Biochemist: The target is a PPOX class F420-dependent oxidoreductase from unclassified Halobacteriales: MAEDIPAQYHDLFDEPNFATFATKMPAGTPQQTVVWVDREERESVDRVLVNTERGRQKERNVQRDPLVGVCIIDPEDGYRYVSVRGRVEEVTAEGADDHADMLARQYMDVEEYPSREEEEGDRVVLRVEPLRVTGTESA

The starting binder is a nanobody, numbered sequentially along its chain: QVQLQESGGGLVQPGGSLRLSCAASGSIAGILMLGWYRQPPGKQREWVATIEFVGKTYYADSVKGRFAISRDNAKNTVYLQMNDLKPEDTAVYYCNAIKSRQKSWGQGTQVTVSS

The predicted pose of the binder on its target:
Amino acid sequence: MAEDIPAQYHDLFDEPNFATFATKMPAGTPQQTVVWVDREERESVDRVLVNTERGRQKERNVQRDPLVGVCIIDPEDGYRYVSVRGRVEEVTAEGADDHADMLARQYMDVEEYPSREEEEGDRVVLRVEPLRVTGTESA
Amino acid sequence: QVQLQESGGGLVQPGGSLRLSCAASGSIAGILMLGWYRQPPGKQREWVATIEFVGKTYYADSVKGRFAISRDNAKNTVYLQMNDLKPEDTAVYYCNAIKSRQKSWGQGTQVTVSS
Repeated sequence: MAEDIPAQYHDLFDEPNFATFATKMPAGTPQQTVVWVDREERESVDRVLVNTERGRQKERNVQRDPLVGVCIIDPEDGYRYVSVRGRVEEVTAEGADDHADMLARQYMDVEEYPSREEEEGDRVVLRVEPLRVTGTESA
Repeated sequence: QVQLQESGGGLVQPGGSLRLSCAASGSIAGILMLGWYRQPPGKQREWVATIEFVGKTYYADSVKGRFAISRDNAKNTVYLQMNDLKPEDTAVYYCNAIKSRQKSWGQGTQVTVSS
């Protein structure tokens, strides 16, 4: 069952913060990587977007098993965080280059994602439907 | 606040090298990106190179193969090694830091490449 992201955590997704992205390896053990993230507004339940290269381990993992985790720790307060248990509902190249450029503007302050011509695979968006959202507030 | 202080600029002949330094201080926990921009005379500021906190580096096409960005976490310092300098590399070089929504800039250091 989908669960919306509480408004108190929206800034953690909307501002350029590093997120930990957990996926399952073939043997079922977790793999964790550091990723850039975005929040896609929806009428009912927002989505978490992760942009990656097709063929990377995390992309292969979610093709096999779409269950994932996303965790963002507030860079100003290590006791404030949001944790999402989710499901990748879509892996798409549609709009992925534009999405990568938007993230580069936020995370790097550059107009376009650099060095794309050196990448071996297409850019894809992993669209994550949140299933459970937990977190803490700072004191 | 993150405070940034650049150093290492100067006058150099074409083909020469310089190493720029940018020391970060203040509220430095949570910095995601450290980078270099430059503003050539009479032109807009342009991106040069970026290093992620976790080590990945990115370069503008105009400097690839000639410039190298690196960092020393113990000193909270990022470096830009500039080799094979050309007159078009003449600019004020600025260090920047990105921490969530906050962008911090240094005061700049002049690099002049001239015969």

Where do they meet?

Structural biologist: All the structures and effects here come from a structure prediction model, so real binding may differ. The nanobody's CDR loops and part of its framework cover a hydrophobic patch that includes target F18, W36, M108, Y113 and P114. Nearby, the target's acidic E15, E76, D109 and E118 pair with basic binder side chains.

Biochemist: Binder Y58, in CDR2, rests against target M108, Y113 and P114. Will Y58W let the binder engage the target more strongly?

Structural biologist: No, about as strongly, by prediction. Tryptophan keeps M108 and P114 and reaches target W36 but loses Y113, perhaps an even trade. The starting design remains our baseline.

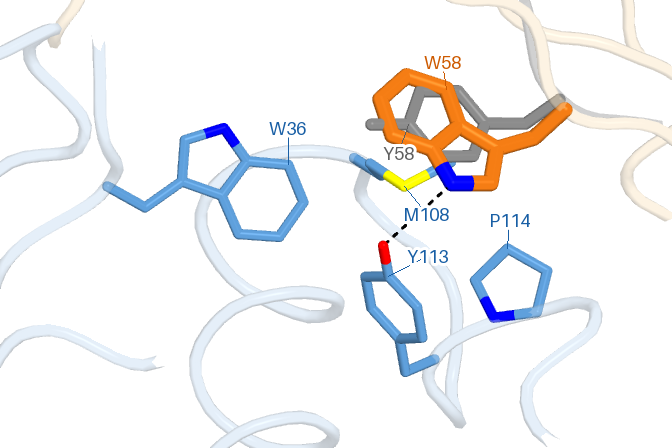
Y58W beside target W36, M108, Y113 and P114, with the old side chain gray, the new one orange and target residues blue. Dashes in these pictures mark polar contacts in a single prediction; the discussion ignores those that don't recur across predictions.

Biochemist: In CDR1, L32 touches target P16, N17 and F18, while M33 touches F18, W36, Y107 and M108. Up, down, or flat: binding after L32A and M33S together with Y58W?

Structural biologist: Up, in the model, and this becomes the baseline. A32 keeps only P16, S33 hydrogen-bonds to the Y107 backbone, and W58 now reaches target W36 and Y113 at once. Binder Y37 and E52 gain packing against target D109 and W36 respectively, though binder R101 loses its salt bridge to target E15. Smaller CDR1 side chains may let the whole face settle better, but no single change can take the credit.

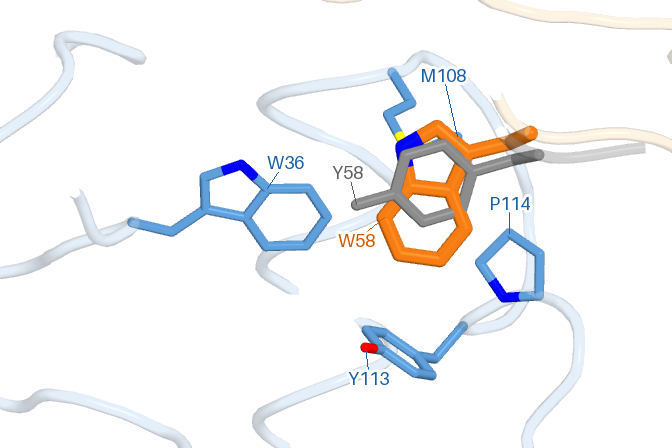
Y58W among target W36, M108, Y113 and P114.

Biochemist: F53, in CDR2, lies against target F18. Does the F53R variant lose affinity?

Structural biologist: Yes, a great deal of predicted affinity is lost, and the model cannot place the binder reliably. A flexible, charged arginine is probably a poor substitute for one phenyl ring against another. We keep F53.

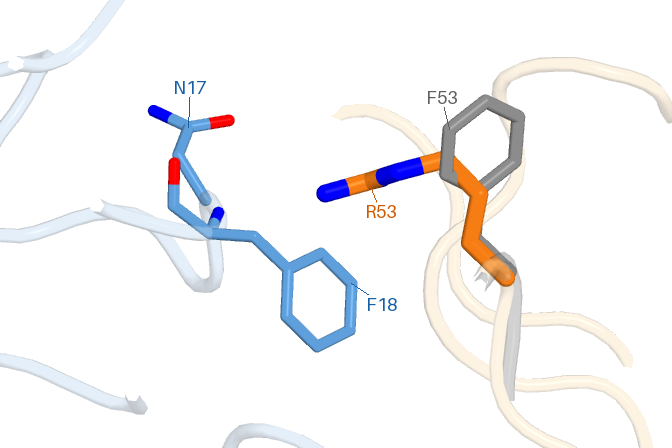
F53R laid onto the baseline pose, near target N17 and F18.

Biochemist: In CDR1, A29 grazes target P75 and E76 and S33 bonds to the Y107 backbone, while W58 covers target W36, M108, Y113 and P114. Will A29K, S33M and W58M strengthen engagement?

Structural biologist: No, it is expected to be far weaker, with no dependable pose, so the baseline stands. The methionines remove a hydroxyl and a broad ring, and lysine adds bulk near the target. Any of these could be responsible.

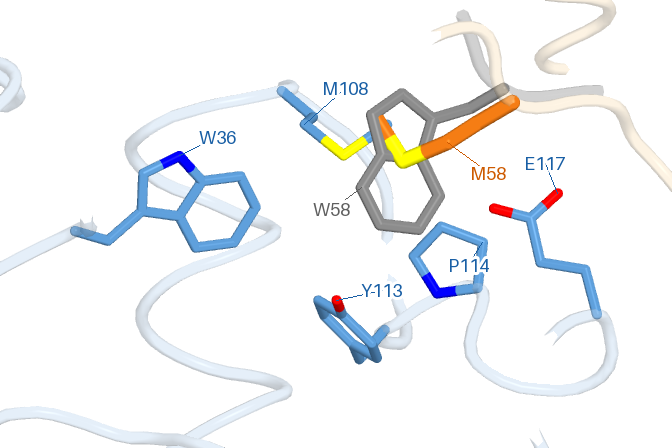
W58M with target W36, M108, Y113, P114 and E117.

Biochemist: In CDR3, R101 now only brushes target D14, E15 and P16, while K103 packs against target D109 and forms a salt bridge with it. Is binding up, down, or flat after R101S and K103R, plus A29S beside target P75 and E76?

Structural biologist: Predicted binding is up, and all three enter the baseline. R103 keeps both interactions with D109 and adds a hydrogen bond to the target R105 backbone. S29 still makes only light contact, and S101 has no consistent partner. Arginine's longer reach and extra hydrogen-bond donors offer a plausible reason, although that change is not isolated.

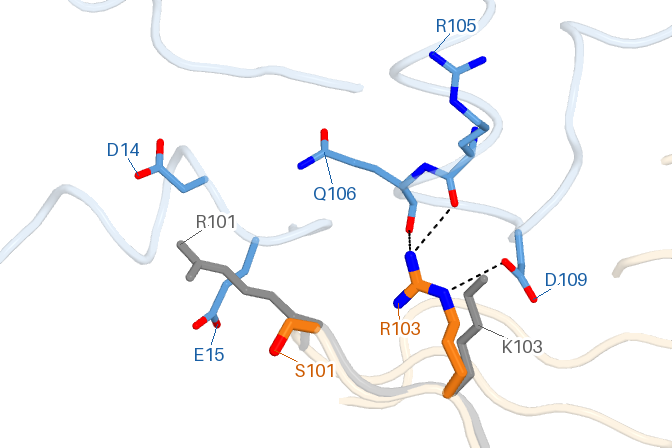
K103R and R101S near target D14, E15, R105, Q106 and D109.

Biochemist: G30, in CDR1, skims target P75 and E76. In CDR3, S100 hydrogen-bonds to target E15, and R103 holds target R105 and D109. Does a variant with G30L, S100Y and R103E lose affinity?

Structural biologist: Yes, the computed loss is large, with no trustworthy pose, so none is kept. Glutamate would put a negative charge next to D109, replacing attraction with repulsion. The two bulkier side chains may also crowd their loops.

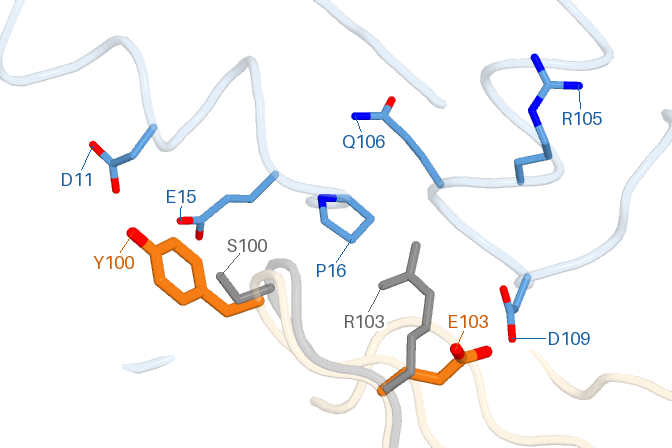
S100Y and R103E laid onto the baseline pose, near target E15, P16, R105 and D109.

Biochemist: In CDR2, T50 touches target M108, and V54 touches target F18 and V34. Will T50L and V54K, with S100N at the bond to target E15, let the binder engage more strongly?

Structural biologist: No, far less strongly, the model predicts, and the binder's placement becomes uncertain. Lysine would bring a charge onto a hydrophobic surface, leucine may crowd M108, and asparagine may not reproduce serine's hydrogen bond. These possibilities cannot be separated, and the baseline is unchanged.

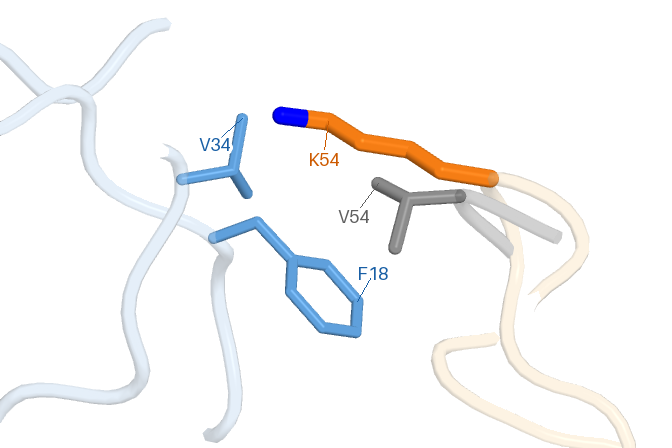
V54K laid onto the baseline pose, beside target F18 and V34.

Biochemist: Back in CDR1, G30 lies near target P75 and E76, A32 meets P16, and S33 bonds to the Y107 backbone. Up, down, or flat after G30R, A32Y and S33P?

Structural biologist: Modelled binding is sharply down, without a reliable complex to inspect. Proline cannot donate serine's hydrogen bond and restricts the backbone, while arginine and tyrosine may need more room than the loop has. The small residues stay.

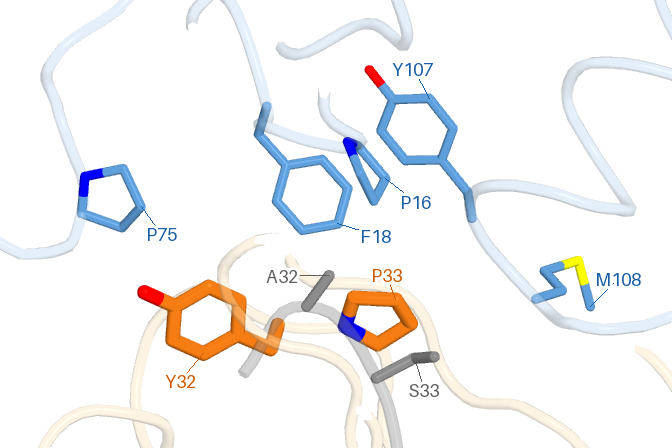
S33P and A32Y with target P16, F18, P75, Y107 and M108.

Biochemist: Binder S29 and G30 both lightly touch target P75 and E76, and binder F53 leans on F18. Do S29V, G30P and F53W together cost affinity?

Structural biologist: Yes, a large loss is predicted, and no convincing pose emerges. Branched valine and rigid proline could distort CDR1, or tryptophan could be too large beside F18. We drop the variant without learning whether W53 alone would be tolerated.

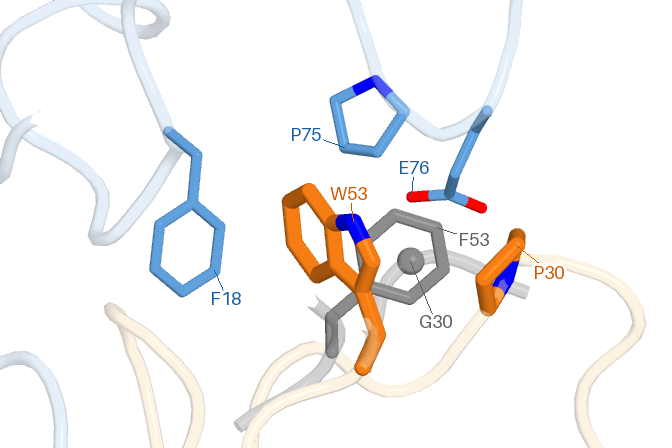
F53W and G30P laid onto the baseline pose, near target F18, P75 and E76.

Biochemist: Binder F53 still contacts target F18 in the present baseline. Will F53R alone strengthen engagement in this setting?

Structural biologist: No, predicted binding is again far weaker and the pose unresolved. The same result in two backgrounds supports the idea that F18 prefers a nonpolar partner, so phenylalanine stays.

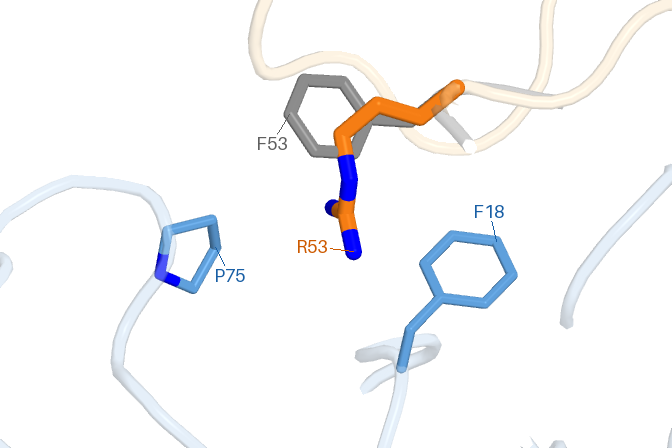
F53R laid onto the baseline pose, beside target F18 and P75.

Biochemist: Binder G30 makes only glancing contact with target P75 and E76. Up, down, or flat: binding after G30L alone?

Structural biologist: Far down, by prediction, with no secure placement, so we retain glycine. Its slight contacts don't explain that. There may be no room for leucine, or the loop may need backbone angles that favor glycine. This change could also be enough to account for the earlier loss with S100Y and R103E, leaving their own effects unknown.

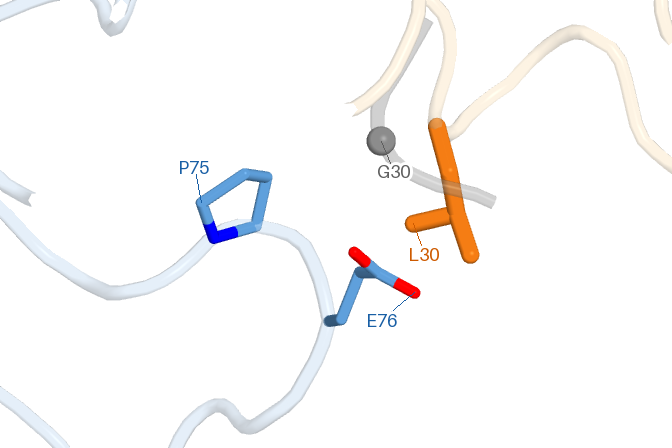
G30L laid onto the baseline pose, next to target P75 and E76.

Biochemist: I98, in CDR3, sits against target Y107, M108 and D109, while binder S33 and S100 hydrogen-bond to the Y107 backbone and E15 respectively. Does a variant with S33F, I98K and S100H lose affinity?

Structural biologist: Yes, expected affinity falls steeply, and the model finds no pose it can support. Rings replace two small hydrogen-bonding side chains, and a charge replaces a hydrocarbon beside M108. Each could plausibly spoil the fit, and none is carried forward.

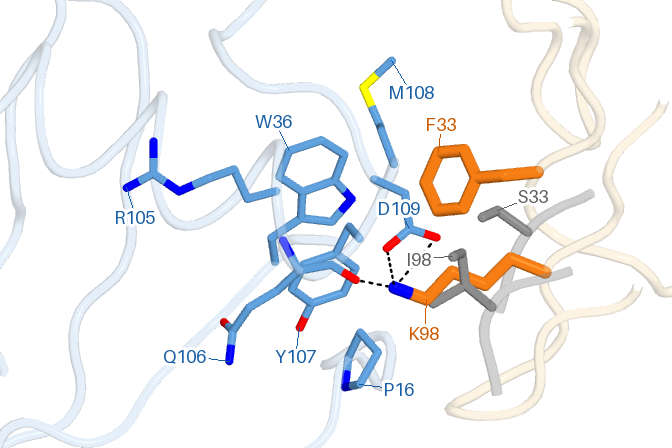
I98K and S33F among target P16, W36, Y107, M108 and D109.

Biochemist: In CDR2, E52 lies against target F18 and W36 and hydrogen-bonds to the latter. V54 meets target F18 and V34, and W58 spans target W36, M108, Y113 and P114. Will E52L, V54F and W58L let the binder engage more strongly?

Structural biologist: No, much less strongly in the prediction, so the baseline holds. L52 touches W36 and M108 but loses F18 and the hydrogen bond. F54 keeps valine's partners, and L58 retains only M108 and P114.

Elsewhere, binder A32 gains target F18, binder K56 bonds to target Y113, and binder D61 is no longer near the like charge of target E118. However, binder I98 loses M108 and binder S100 loses its bond to E15. My inference is that this patch needs matching shape and polar bonds as well as hydrophobic surface.

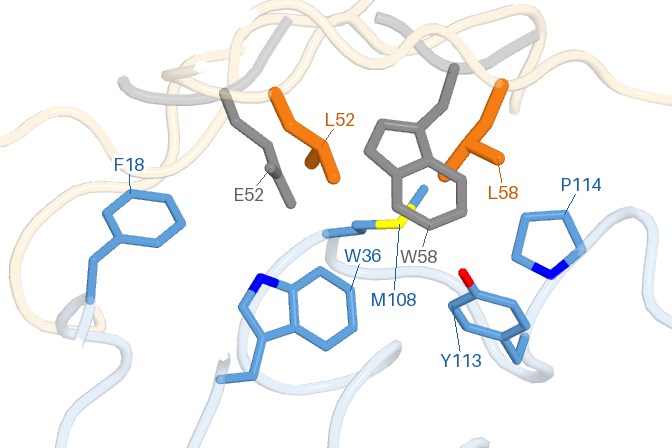
W58L and E52L with target F18, W36, M108, Y113 and P114.

Biochemist: With binder V54 resting on target F18 and V34, is binding up, down, or flat after V54P?

Structural biologist: Computed binding is down by a wide margin, and the pose is too uncertain to read. Proline is also nonpolar and similar in size, so its constrained backbone and missing amide hydrogen may disturb CDR2. Valine stays.

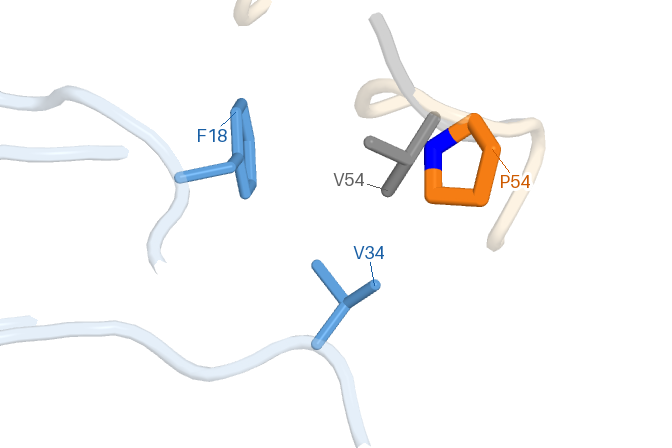
V54P laid onto the baseline pose, against target F18 and V34.

Biochemist: Binder I98 contacts target Y107, M108 and D109. Does the I98V variant lose affinity?

Structural biologist: No, it gains predicted affinity and becomes the baseline. Valine, one carbon smaller, keeps M108 and D109 but releases Y107. Binder N96 gains a hydrogen bond to D109, while framework W47 loses contact with M108. The shorter side chain may let CDR3 sit more comfortably around D109.

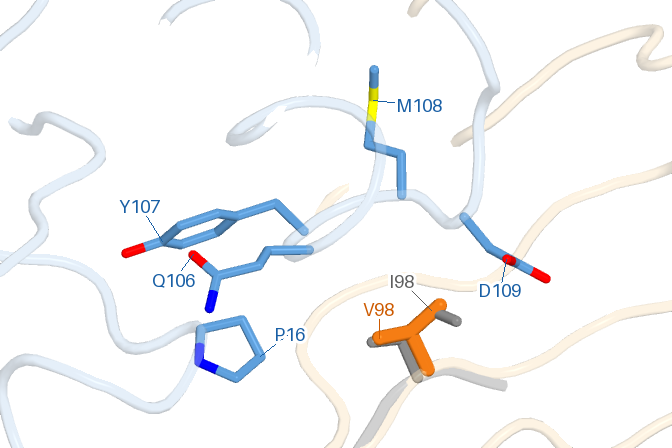
I98V near target P16, Q106, Y107, M108 and D109.

Biochemist: Which design comes out best overall?

Structural biologist: The one carrying A29S, L32A, M33S, Y58W, I98V, R101S and K103R, which is predicted to bind far better than the start: QVQLQESGGGLVQPGGSLRLSCAASGSISGIASLGWYRQPPGKQREWVATIEFVGKTWYADSVKGRFAISRDNAKNTVYLQMNDLKPEDTAVYYCNAVKSSQRSWGQGTQVTVSS

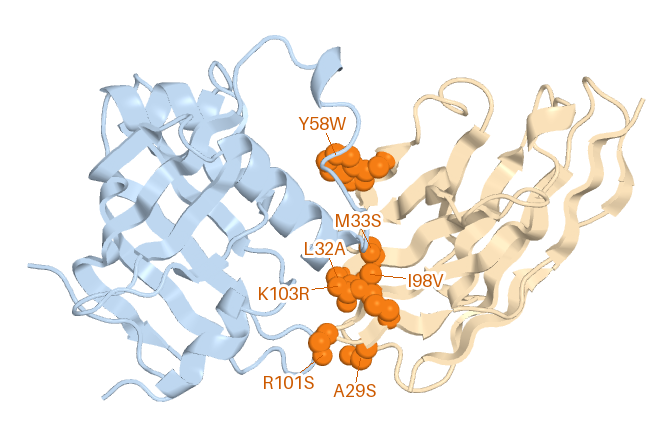
The final complex, with the target pale blue, the binder pale orange and side chains that differ from the start as orange spheres.

Biochemist: So what does this target want from a binder?

Structural biologist: The predictions favor well-fitted cover for its hydrophobic patch: binder F53 and V54 on target F18, a broad W58 ring across W36, M108, Y113 and P114, and compact T50 and V98 beside M108. Framework W47 covers target V110 and P114, and binder E52 supplies a hydrogen bond to W36.

They also favor small CDR1 residues, with glycine at 30, alanine at 32, and serines at 29 and 33 bonding to the backbones of target P75 and Y107. The target's acids take basic or hydrogen-bonding partners: binder R103 and N96 for D109, K99 for E76, K64 for E118, and S100 for E15. Several of these roles rest on modelled contacts or grouped changes alone.

The clearest things to avoid, by prediction, are leucine at 30, arginine at 53 and proline at 54. With less certainty, the predictions also disfavor added bulk in CDR1, new charges against the hydrophobic patch, and an acid facing target D109.